The surface this binder covers is a strand edge and its neighboring loops on an EFR1 family ferredoxin from Clostridium beijerinckii, shown here as what may be a single domain. Acidic side chains cluster at one side of the patch, with exposed backbone and some nonpolar residues alongside and a helix at the rim. The binder is an antibody Fv, with its heavy chain (HC) and light chain (LC) each numbered sequentially.

Target: MIIEEDTILYFSGTGNSLQVANDIARELGNFNLCEITSLVAKEKIKIEGKTLGIVFPVIYNRLPLVVERITKKLEINKDTYVFAVATHGGTPAEVLNKLKKLLQNNNIMLNSGFLLHMPLNNIFAFRSISIEKQNKIFQKKNIK

Starting binder: VH: EVQLVESGGGLVQPGGSLRLSCAASGFTLPYEAFHWVRQAPGKGLEWVASIRGYSGRTSYADSVKGRFTISADTSKNTAYLQMNSLRAEDTAVYYCARVGKFGIEYWGQGTLVTVSS VL: DIQMTQSPSSLSASVGDRVTITCRASQSVHYNLAWYQQKPGKAPKLLIYSATYLQSGVPSRFSGSRSGTDFTLTISSLQPEDFATYYCQQSFLSPRTFGQGTKVEIK

The two are predicted to dock like this:
């Protein structure tokens, strides 16, 4: 499979990462958004854009398995800029280092990684928080 | 201001050749690719070819593979479409299009290619 | 190749009507879909990019949505300048296929 455009690969988990991927695509412009779960059955995925983003949630302080699997299947151009955004509600520091190592094992350099702290996603907490307030918090991204 | 101006259209016999040009001006915006899109009389839009400014990679619709060649001359800021072995079904208005920040934002006015005996 | 099927092929409507046009992809294109407007003798104009985002300078009566492989362009209150042909296009994979078009005509 060959994707010819600048691309954001995302895994949505709780939905926060899809919202972040959409926001990044809108701000930077001209990105294809590709759900990782639909791609992991492919043997190889070639991405020919200038920029590749990988956006995913931290789940139980771990890199999602589907994100780990996709790193082994990626093929990119030598000078492609690769960034990652991990959305989290706690202490996520090691997931970007793990992703960096997995990409390095496939001869891909992770050029930048960002941790984005999101509000806690709890059913009882959502009952007490208005939808408008939740949306405002999601738009205040912390990119490091 | 970004402008795209196509030229090189005209009447040609089947089996003949034509070369279309797309001159671009106003490069205040980054771009990913030049595209050619055609529209046969009374028909819909058909993507024909693209070339990437970044990698030089080209892509073609199956209907034109082996007959058409897209190219670019960055020193002249111009894209080209070399059309060989022309057929009646290639009769169309050919649009040059360029990717802006938000997808294909910039279109030329089109140039008519008529393939007829 | 990814086939893009538009529905309806044409429609008649009055100024002020709500108009809905659908486009179905033969396989997932994620959010990689654009909507274009074309008037006779003119080049296409980008309306919606990334399935749901309004291009700058396009009136807010236009909107786009996605449900799986089904995409919708909505005009909330049709204006005289909106009588045109509308095309969807997927940009996920080559060839970057267009839908067949939907002609919106005055009733």
């Amino acid at each position: 499979m060959i994707i010819e455009e600048d691309t954001i690969l995302y895994f949505s988990g709780t939905g926060n990462s899809l919202q972040v991927a959409n926001d990044i695509a809108r701000e930077l412009g001209n990105f294809n958004l590709c759900e990782i779960t639909s791609l992991v059955a492919k043997e190889k995925i070639k991405i020919e854009g200038k920029t590749l983003g990988i956006v995913f949630p931290v789940i139980y302080n771990r890199l999602p398995l589907v994100v780990e699997r996709i790193t082994k299947k990626l093929e990119i151009n030598k000078d492609t800029y690769v960034f990652a955004v991990a959305t989290h509600g706690g202490t996520p520091a090691e997931v970007l280092n793990k992703l960096k190592k997995l990409l390095q094992n496939n001869n891909i350099m992770l050029n930048s990684g960002f941790l984005l702290h999101m509000p806690l996603n709890n059913i009882f907490a959502f009952r007490s928080i208005s939808i408008e307030k939740q949306n405002k918090i999601f738009q205040k991204k912390n990119i490091k | 201001e970004v402008q795209l101006v196509e030229s090189g259209g005209g009447l040609v016999q089947p089996g003949g050749s034509l070369r279309l040009s797309c001159a671009a001006s106003g490069f205040t915006l980054p771009y990913e690719a030049f595209h050619w899109v055609r529209q046969a009389p009374g028909k819909g839009l058909e993507w024909v070819a693209s070339i990437r400014g970044y990698s030089g990679r080209t892509s073609y619709a199956d209907s034109v593979k082996g007959r058409f060649t897209i190219s670019a001359d960055t020193s002249k800021n111009t894209a080209y479409l070399q059309m060989n072995s022309l057929r009646a079904e290639d009769t169309a208005v050919y649009y040059c299009a360029r990717v802006g920040k938000f997808g294909i934002e910039y279109w030329g006015q089109g140039t008519l290619v008529t393939v007829s005996s | 190749d990814i086939q893009m099927t538009q529905s309806p092929s044409s429609l008649s409507a009055s100024v002020g009507d709500r108009v809905t046009i659908t486009c179905r992809a033969s396989q997932s294109v994620h959010y990689n879909l654009a909507w274009y407007q074309q008037k006779p003798g003119k080049a296409p104009k980008l309306l919606i990019y990334s399935a749901t985002y309004l291009q700058s300078g396009v009136p807010s009566r236009f909107s786009g949505s996605r449900s799986g492989t089904d995409f919708t362009l909505t005009i909330s209150s049709l204006q005289p300048e909106d009588f045109a042909t509308y095309y969807c296009q997927q940009s996920f994979l080559s060839p970057r296929t267009f839908g067949q078009g939907t002609k919106v005509e005055i009733k």

All structures here are computed, and every binding outcome is a prediction drawn from them, not a measurement.

Binder residues carry HC or LC, and residues without a prefix belong to the target. At the outset, CDR-H2 faces E4, E5, E48 and D79, CDR-H3 lies against G29 and N30, and the LC loops cover M1, R26 and the strand from N32 to E35. Each mutant is built on the baseline, the best design so far, and compared with it.

Q: What is the predicted verdict on HC S59G?

A: Neutral, so the baseline stays. HC S59, in CDR-H2, hydrogen bonds to E4, while glycine makes no lasting contact. That bond appears dispensable, perhaps because other binder residues also hold E4.

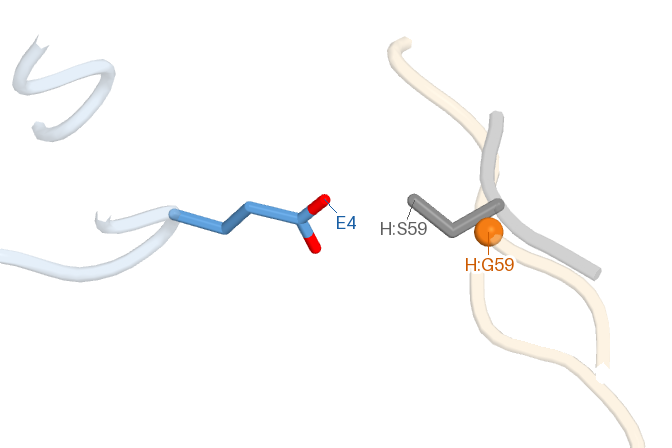
HC S59G beside E4, with the old side chain in gray, the new in orange and target residues in blue. Here and below, any dashes link polar atoms that lie close in one sampled model; a bond that most other predictions lack is treated as absent in the text.

Q: Is HC R52Y predicted to improve binding, or is it a liability?

A: It improves predicted binding greatly and becomes the baseline. The CDR-H2 arginine forms salt bridges with E4 and E5 and a hydrogen bond to the E4 backbone. Tyrosine gives these up and packs against both glutamates. Elsewhere, hydrogen bonds appear from HC E32 to N30 and from LC N32 to the target's N32, while HC R57 ends up near the similarly charged K46. A broad ring may seat the interface better than another positive charge does.

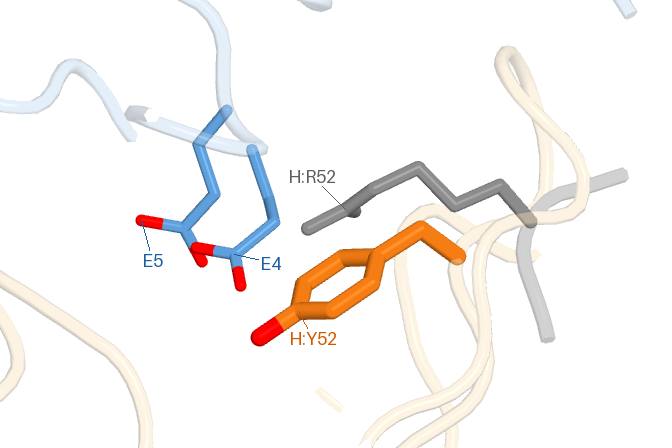
HC R52Y with E4 and E5.

Q: Is the HC F102D mutant predicted to be a poorer binder than the baseline?

A: Yes, far poorer, and it is dropped. HC F102, in CDR-H3, rests on R26 and G29. With aspartate, the complex cannot be modelled reliably. An acid could in principle pair with R26, but it probably cannot replace the ring's broad nonpolar contact.

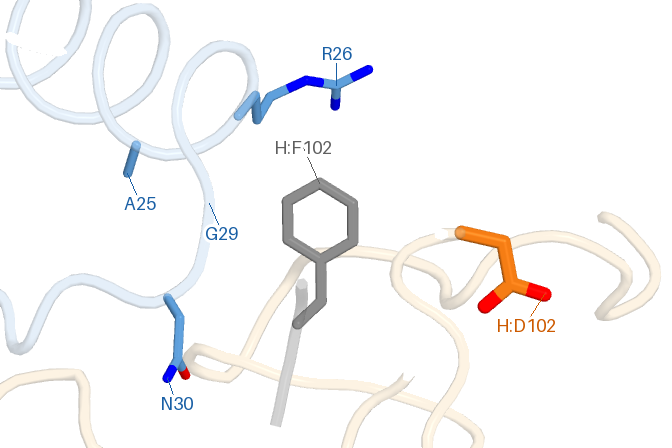
HC F102D laid onto the earlier design's pose, near R26, G29 and N30.

Q: What is the predicted verdict on HC L29H?

A: Strongly detrimental, so the leucine stays. This CDR-H1 residue only grazes N142, and the mutant has no dependable placement on the target. So slight a contact does not explain the loss. The leucine may instead support the shape of its own loop.

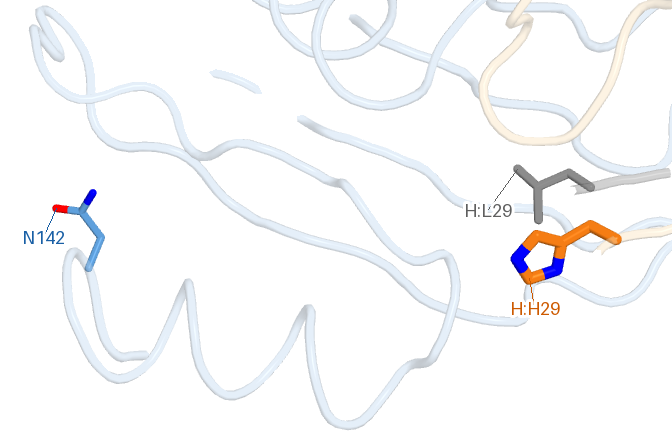
HC L29H near N142.

Q: Does HC G100L improve predicted binding, or is it a liability?

A: It is a major liability and is set aside. HC G100, in CDR-H3, just brushes N30, and the leucine mutant's binding position is uncertain. The contacts offer little explanation, but the loop may need glycine's small size or backbone freedom.

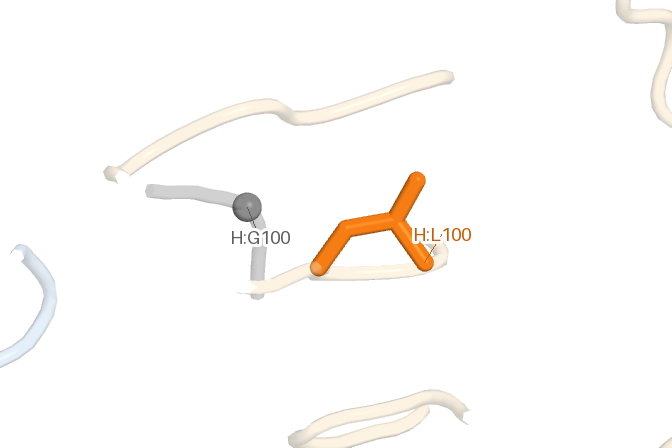
HC G100L, with no target residue close enough to be drawn.

Q: Is the HC F102S mutant expected to bind more poorly than the baseline?

A: Yes, much more poorly, and the baseline stands. The ring that covers R26 and G29 is gone, and again no trustworthy complex emerges. Since uncharged serine fares as badly as aspartate, the missing ring is a likelier cause than charge.

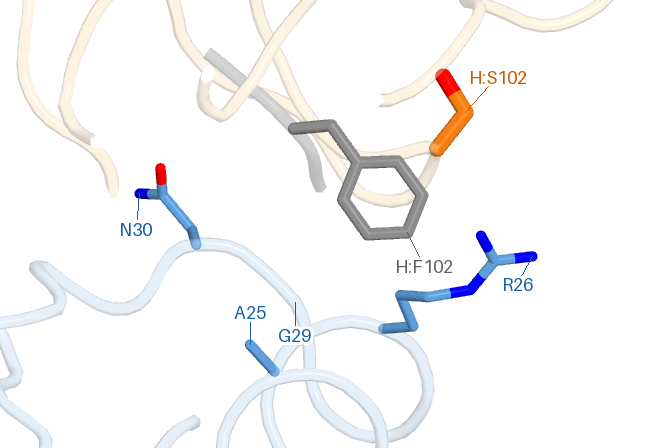
HC F102S laid onto the earlier design's pose, near R26, G29 and N30.

Q: What is the predicted verdict on LC L93A?

A: Strongly detrimental, and it is not kept. LC L93, in CDR-L3, packs against M1, and with alanine the binder finds no convincing fit. A methyl group is probably too short to maintain this hydrophobic contact.

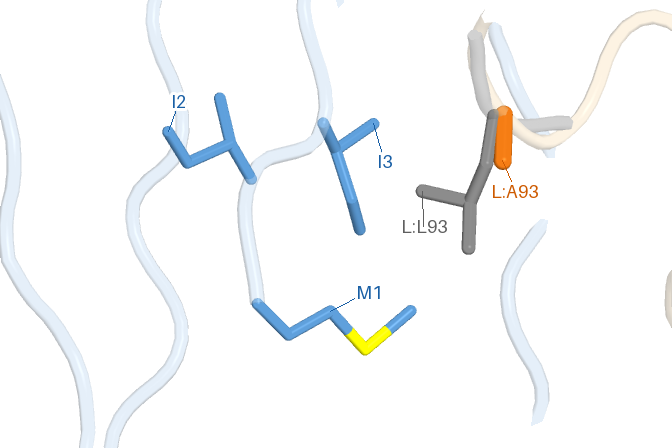
LC L93A beside M1, I2 and I3.

Q: Is LC N32Y expected to improve binding, or is it a liability?

A: It is a severe liability in the prediction, so asparagine remains. LC N32, in CDR-L1, packs against the target's N32 and L33, hydrogen bonding to the former and to the backbone of the latter. The mutant cannot be placed with confidence. A compact amide suits an exposed strand edge, where tyrosine probably neither fits nor reproduces the bonds.

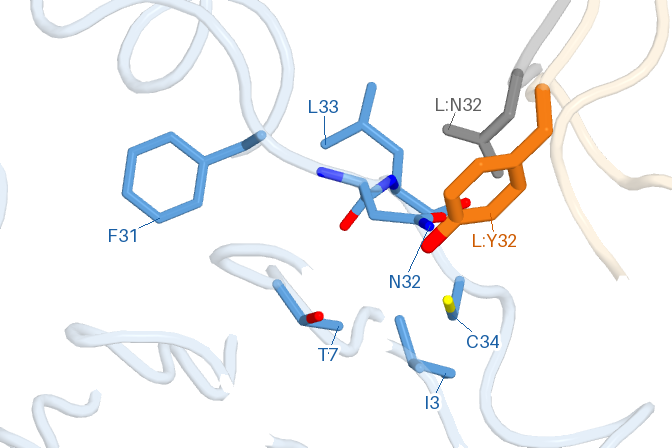
LC N32Y laid onto the earlier design's pose, near the target's F31, N32, L33 and C34.

Q: Is the HC R57N mutant predicted to be a poorer binder than the baseline?

A: Yes, by a wide margin, and it is discarded. HC R57, in CDR-H2, lies along I2, E4 and E48 and forms a salt bridge with E48. Asparagine leaves the docking unresolved. Arginine's reach and charge seem to outweigh any repulsion from nearby K46.

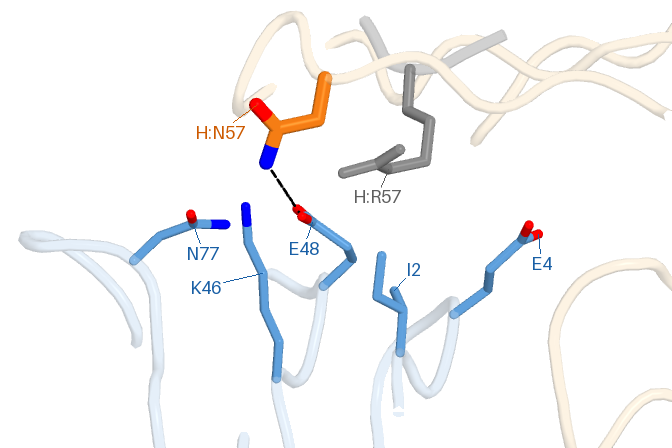
HC R57N among I2, E4, K46 and E48.

Q: What is the predicted verdict on LC S94K?

A: Strongly detrimental, so serine is retained. LC S94, in CDR-L3, hydrogen bonds to E4, and the lysine mutant yields no reliable arrangement. Its charge complements glutamate, but the long side chain may find no room among the residues already surrounding E4.

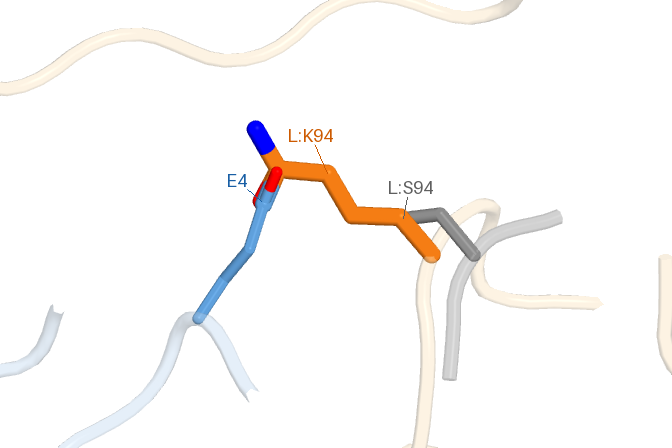
LC S94K beside E4.

Q: Does LC H30D improve predicted binding, or is it a liability?

A: It improves it and joins HC R52Y in the baseline. The CDR-L1 histidine packs on L33, C34 and E35 and hydrogen bonds to S38 and the E35 backbone. Aspartate keeps the backbone bond and the L33 contact, loses the S38 bond, and now packs against Y10 and hydrogen bonds to it. A carboxylate is a good acceptor for a tyrosine hydroxyl, which may more than offset the negative charge of nearby E35.

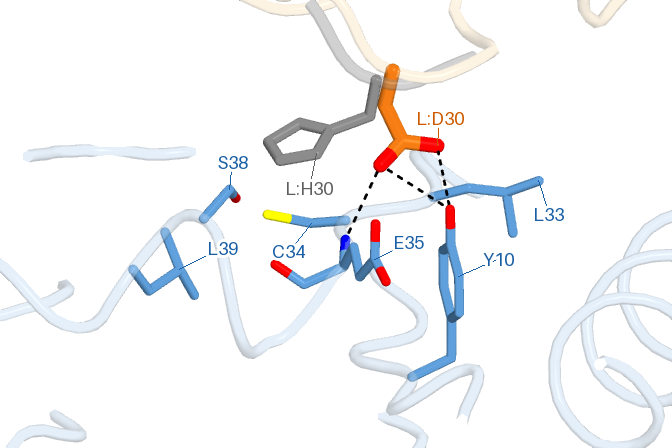
LC H30D with Y10, L33, C34, E35 and S38.

Q: Is the LC Y53D mutant expected to be a poorer binder than the baseline?

A: Yes, poorer, and it is not carried forward. LC Y53, in CDR-L2, packs on N22 and R26 of the helix. Aspartate trades this for a salt bridge with R26. Farther off, HC E32 loses its hold on N30, while HC R57 leaves K46 and pairs with E4. The new charge pairs apparently do not repay the lost contacts.

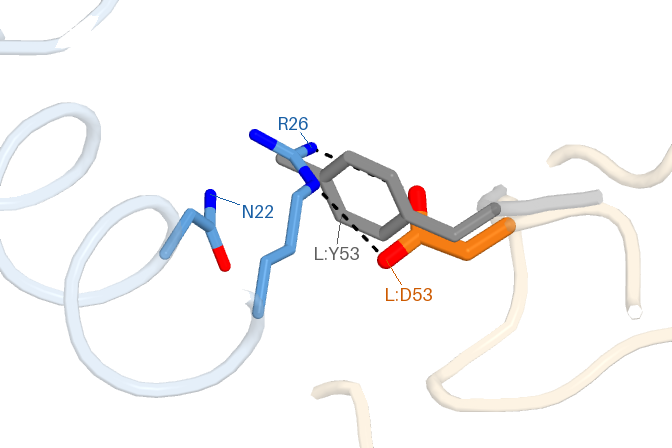
LC Y53D with N22 and R26.

Q: What is the predicted verdict on HC Y54W?

A: Detrimental, so the baseline is unchanged. HC Y54, in CDR-H2, packs on G49 and K50 and hydrogen bonds to the T80 backbone. Tryptophan keeps the packing and extends it to D79, but lacks that bond. HC E32 again lets go of N30, and HC R57 shifts from K46 to pair with E4. The extra bulk seems a poor exchange for a well-placed hydroxyl.

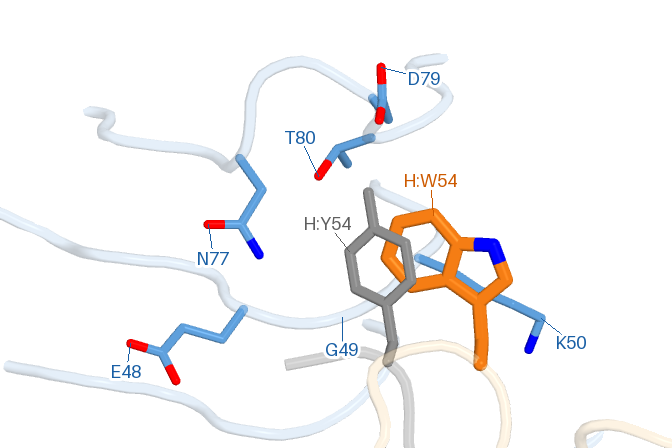
HC Y54W with G49, K50, D79 and T80.

Q: Is HC Y54K predicted to improve binding, or is it a liability?

A: It is a large liability and is dropped. Lysine touches only K50, giving up the G49 packing and the T80 bond, and the contact between HC E32 and N30 also goes. Tryptophan's milder loss suggests that the ring and the hydroxyl both contribute. A positive charge beside K50 may add to the cost.

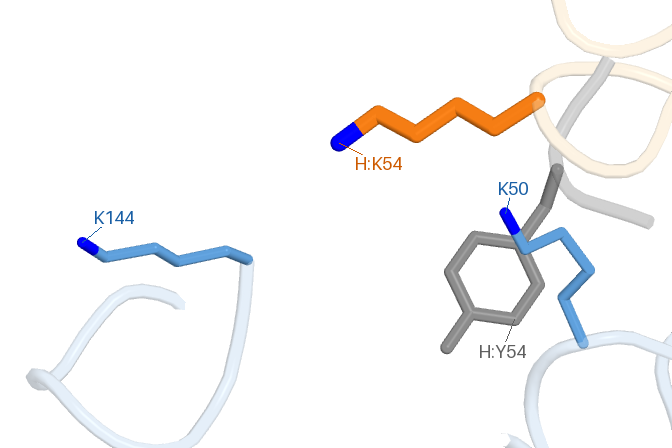
HC Y54K with K50 and K144, the old binder laid onto the new pose.

Q: Is the HC S55K mutant predicted to be a poorer binder than the baseline?

A: No, it is about equivalent, and serine stays. HC S55, in CDR-H2, scarcely reaches E48, whereas lysine packs on N77 and forms a salt bridge with D79. HC Y52 gains a hydrogen bond to E4, but HC Y54 swaps its T80 bond for one to D79, and HC R57 loses I2. The gains and losses appear to cancel.

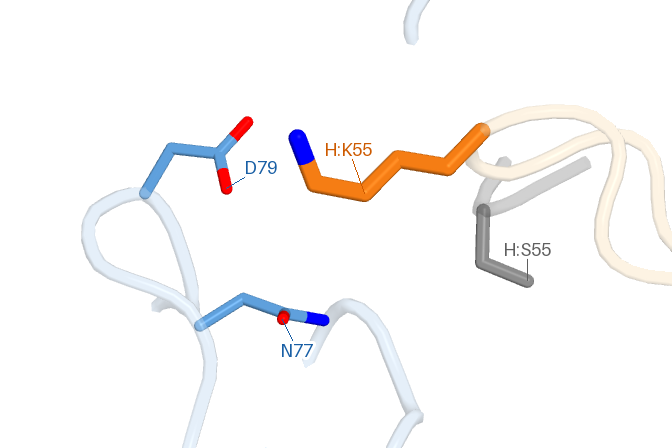
HC S55K with N77 and D79, the old binder laid onto the new pose.

Q: What is the predicted verdict on LC R96K?

A: Beneficial, and it enters the baseline alongside HC R52Y and LC H30D. Both side chains at this CDR-L3 position form salt bridges with E4 and E5. With lysine, HC Y52 gains a hydrogen bond to E5, while HC E32 stops packing on N30 but stays hydrogen bonded to it. The smaller charged tip may leave the tyrosine room to settle.

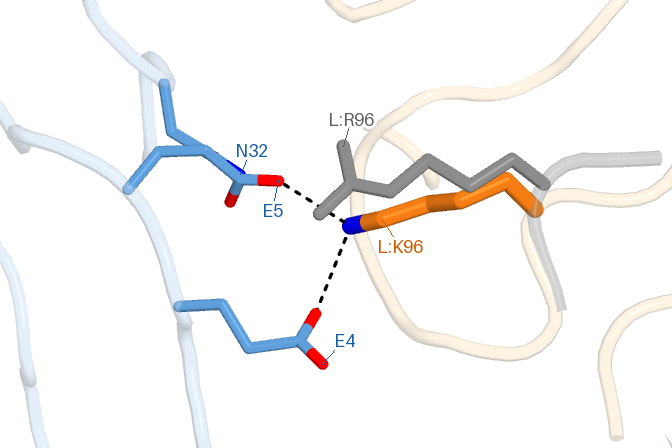
LC R96K with E4, E5 and the target's N32.

Q: Does LC Y53F improve predicted binding, or is it a liability?

A: Neither; it is neutral, and tyrosine is kept. Phenylalanine packs on N22 and R26 just as tyrosine does. Taken with the loss for aspartate, this suggests that the ring matters here and the hydroxyl does not.

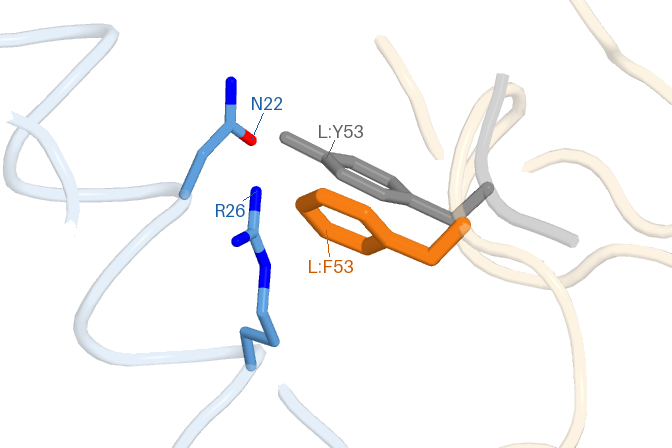
LC Y53F with N22 and R26.

The best design overall carries HC R52Y, LC H30D and LC R96K. It is predicted to bind far better than the starting antibody, with a confidently modelled interface.

Final binder: VH: EVQLVESGGGLVQPGGSLRLSCAASGFTLPYEAFHWVRQAPGKGLEWVASIYGYSGRTSYADSVKGRFTISADTSKNTAYLQMNSLRAEDTAVYYCARVGKFGIEYWGQGTLVTVSS VL: DIQMTQSPSSLSASVGDRVTITCRASQSVDYNLAWYQQKPGKAPKLLIYSATYLQSGVPSRFSGSRSGTDFTLTISSLQPEDFATYYCQQSFLSPKTFGQGTKVEIK

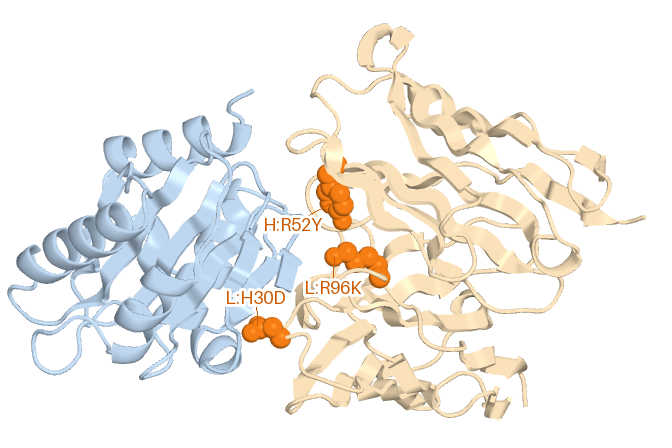
The whole final complex, with the target in pale blue, the binder in pale orange and the side chains that differ from the start as orange spheres.

Around the target's acidic cluster, the predictions favor a mix of rings and charges: tyrosine at HC 52 against E4 and E5, lysine at LC 96 to pair with them, and arginine at HC 57 to reach E48. Serine suits LC 94, while the hydroxyl at HC 59 seems optional. Along the strand, they favor compact hydrogen-bonding groups, with aspartate at LC 30 for Y10 and asparagine at LC 32 for the L33 backbone.

Packing appears to carry the rest. The models prefer phenylalanine at HC 102 and either tyrosine or phenylalanine at LC 53 around R26, leucine at LC 93 on M1, and tyrosine at HC 54, where it also bonds to the T80 backbone.

They argue against shrinking these packing residues, adding bulk at HC 100, LC 32 or LC 94, and disturbing HC L29 just because it makes little contact. They also discourage choosing by charge alone, since a new salt bridge on this surface does not by itself improve predicted binding.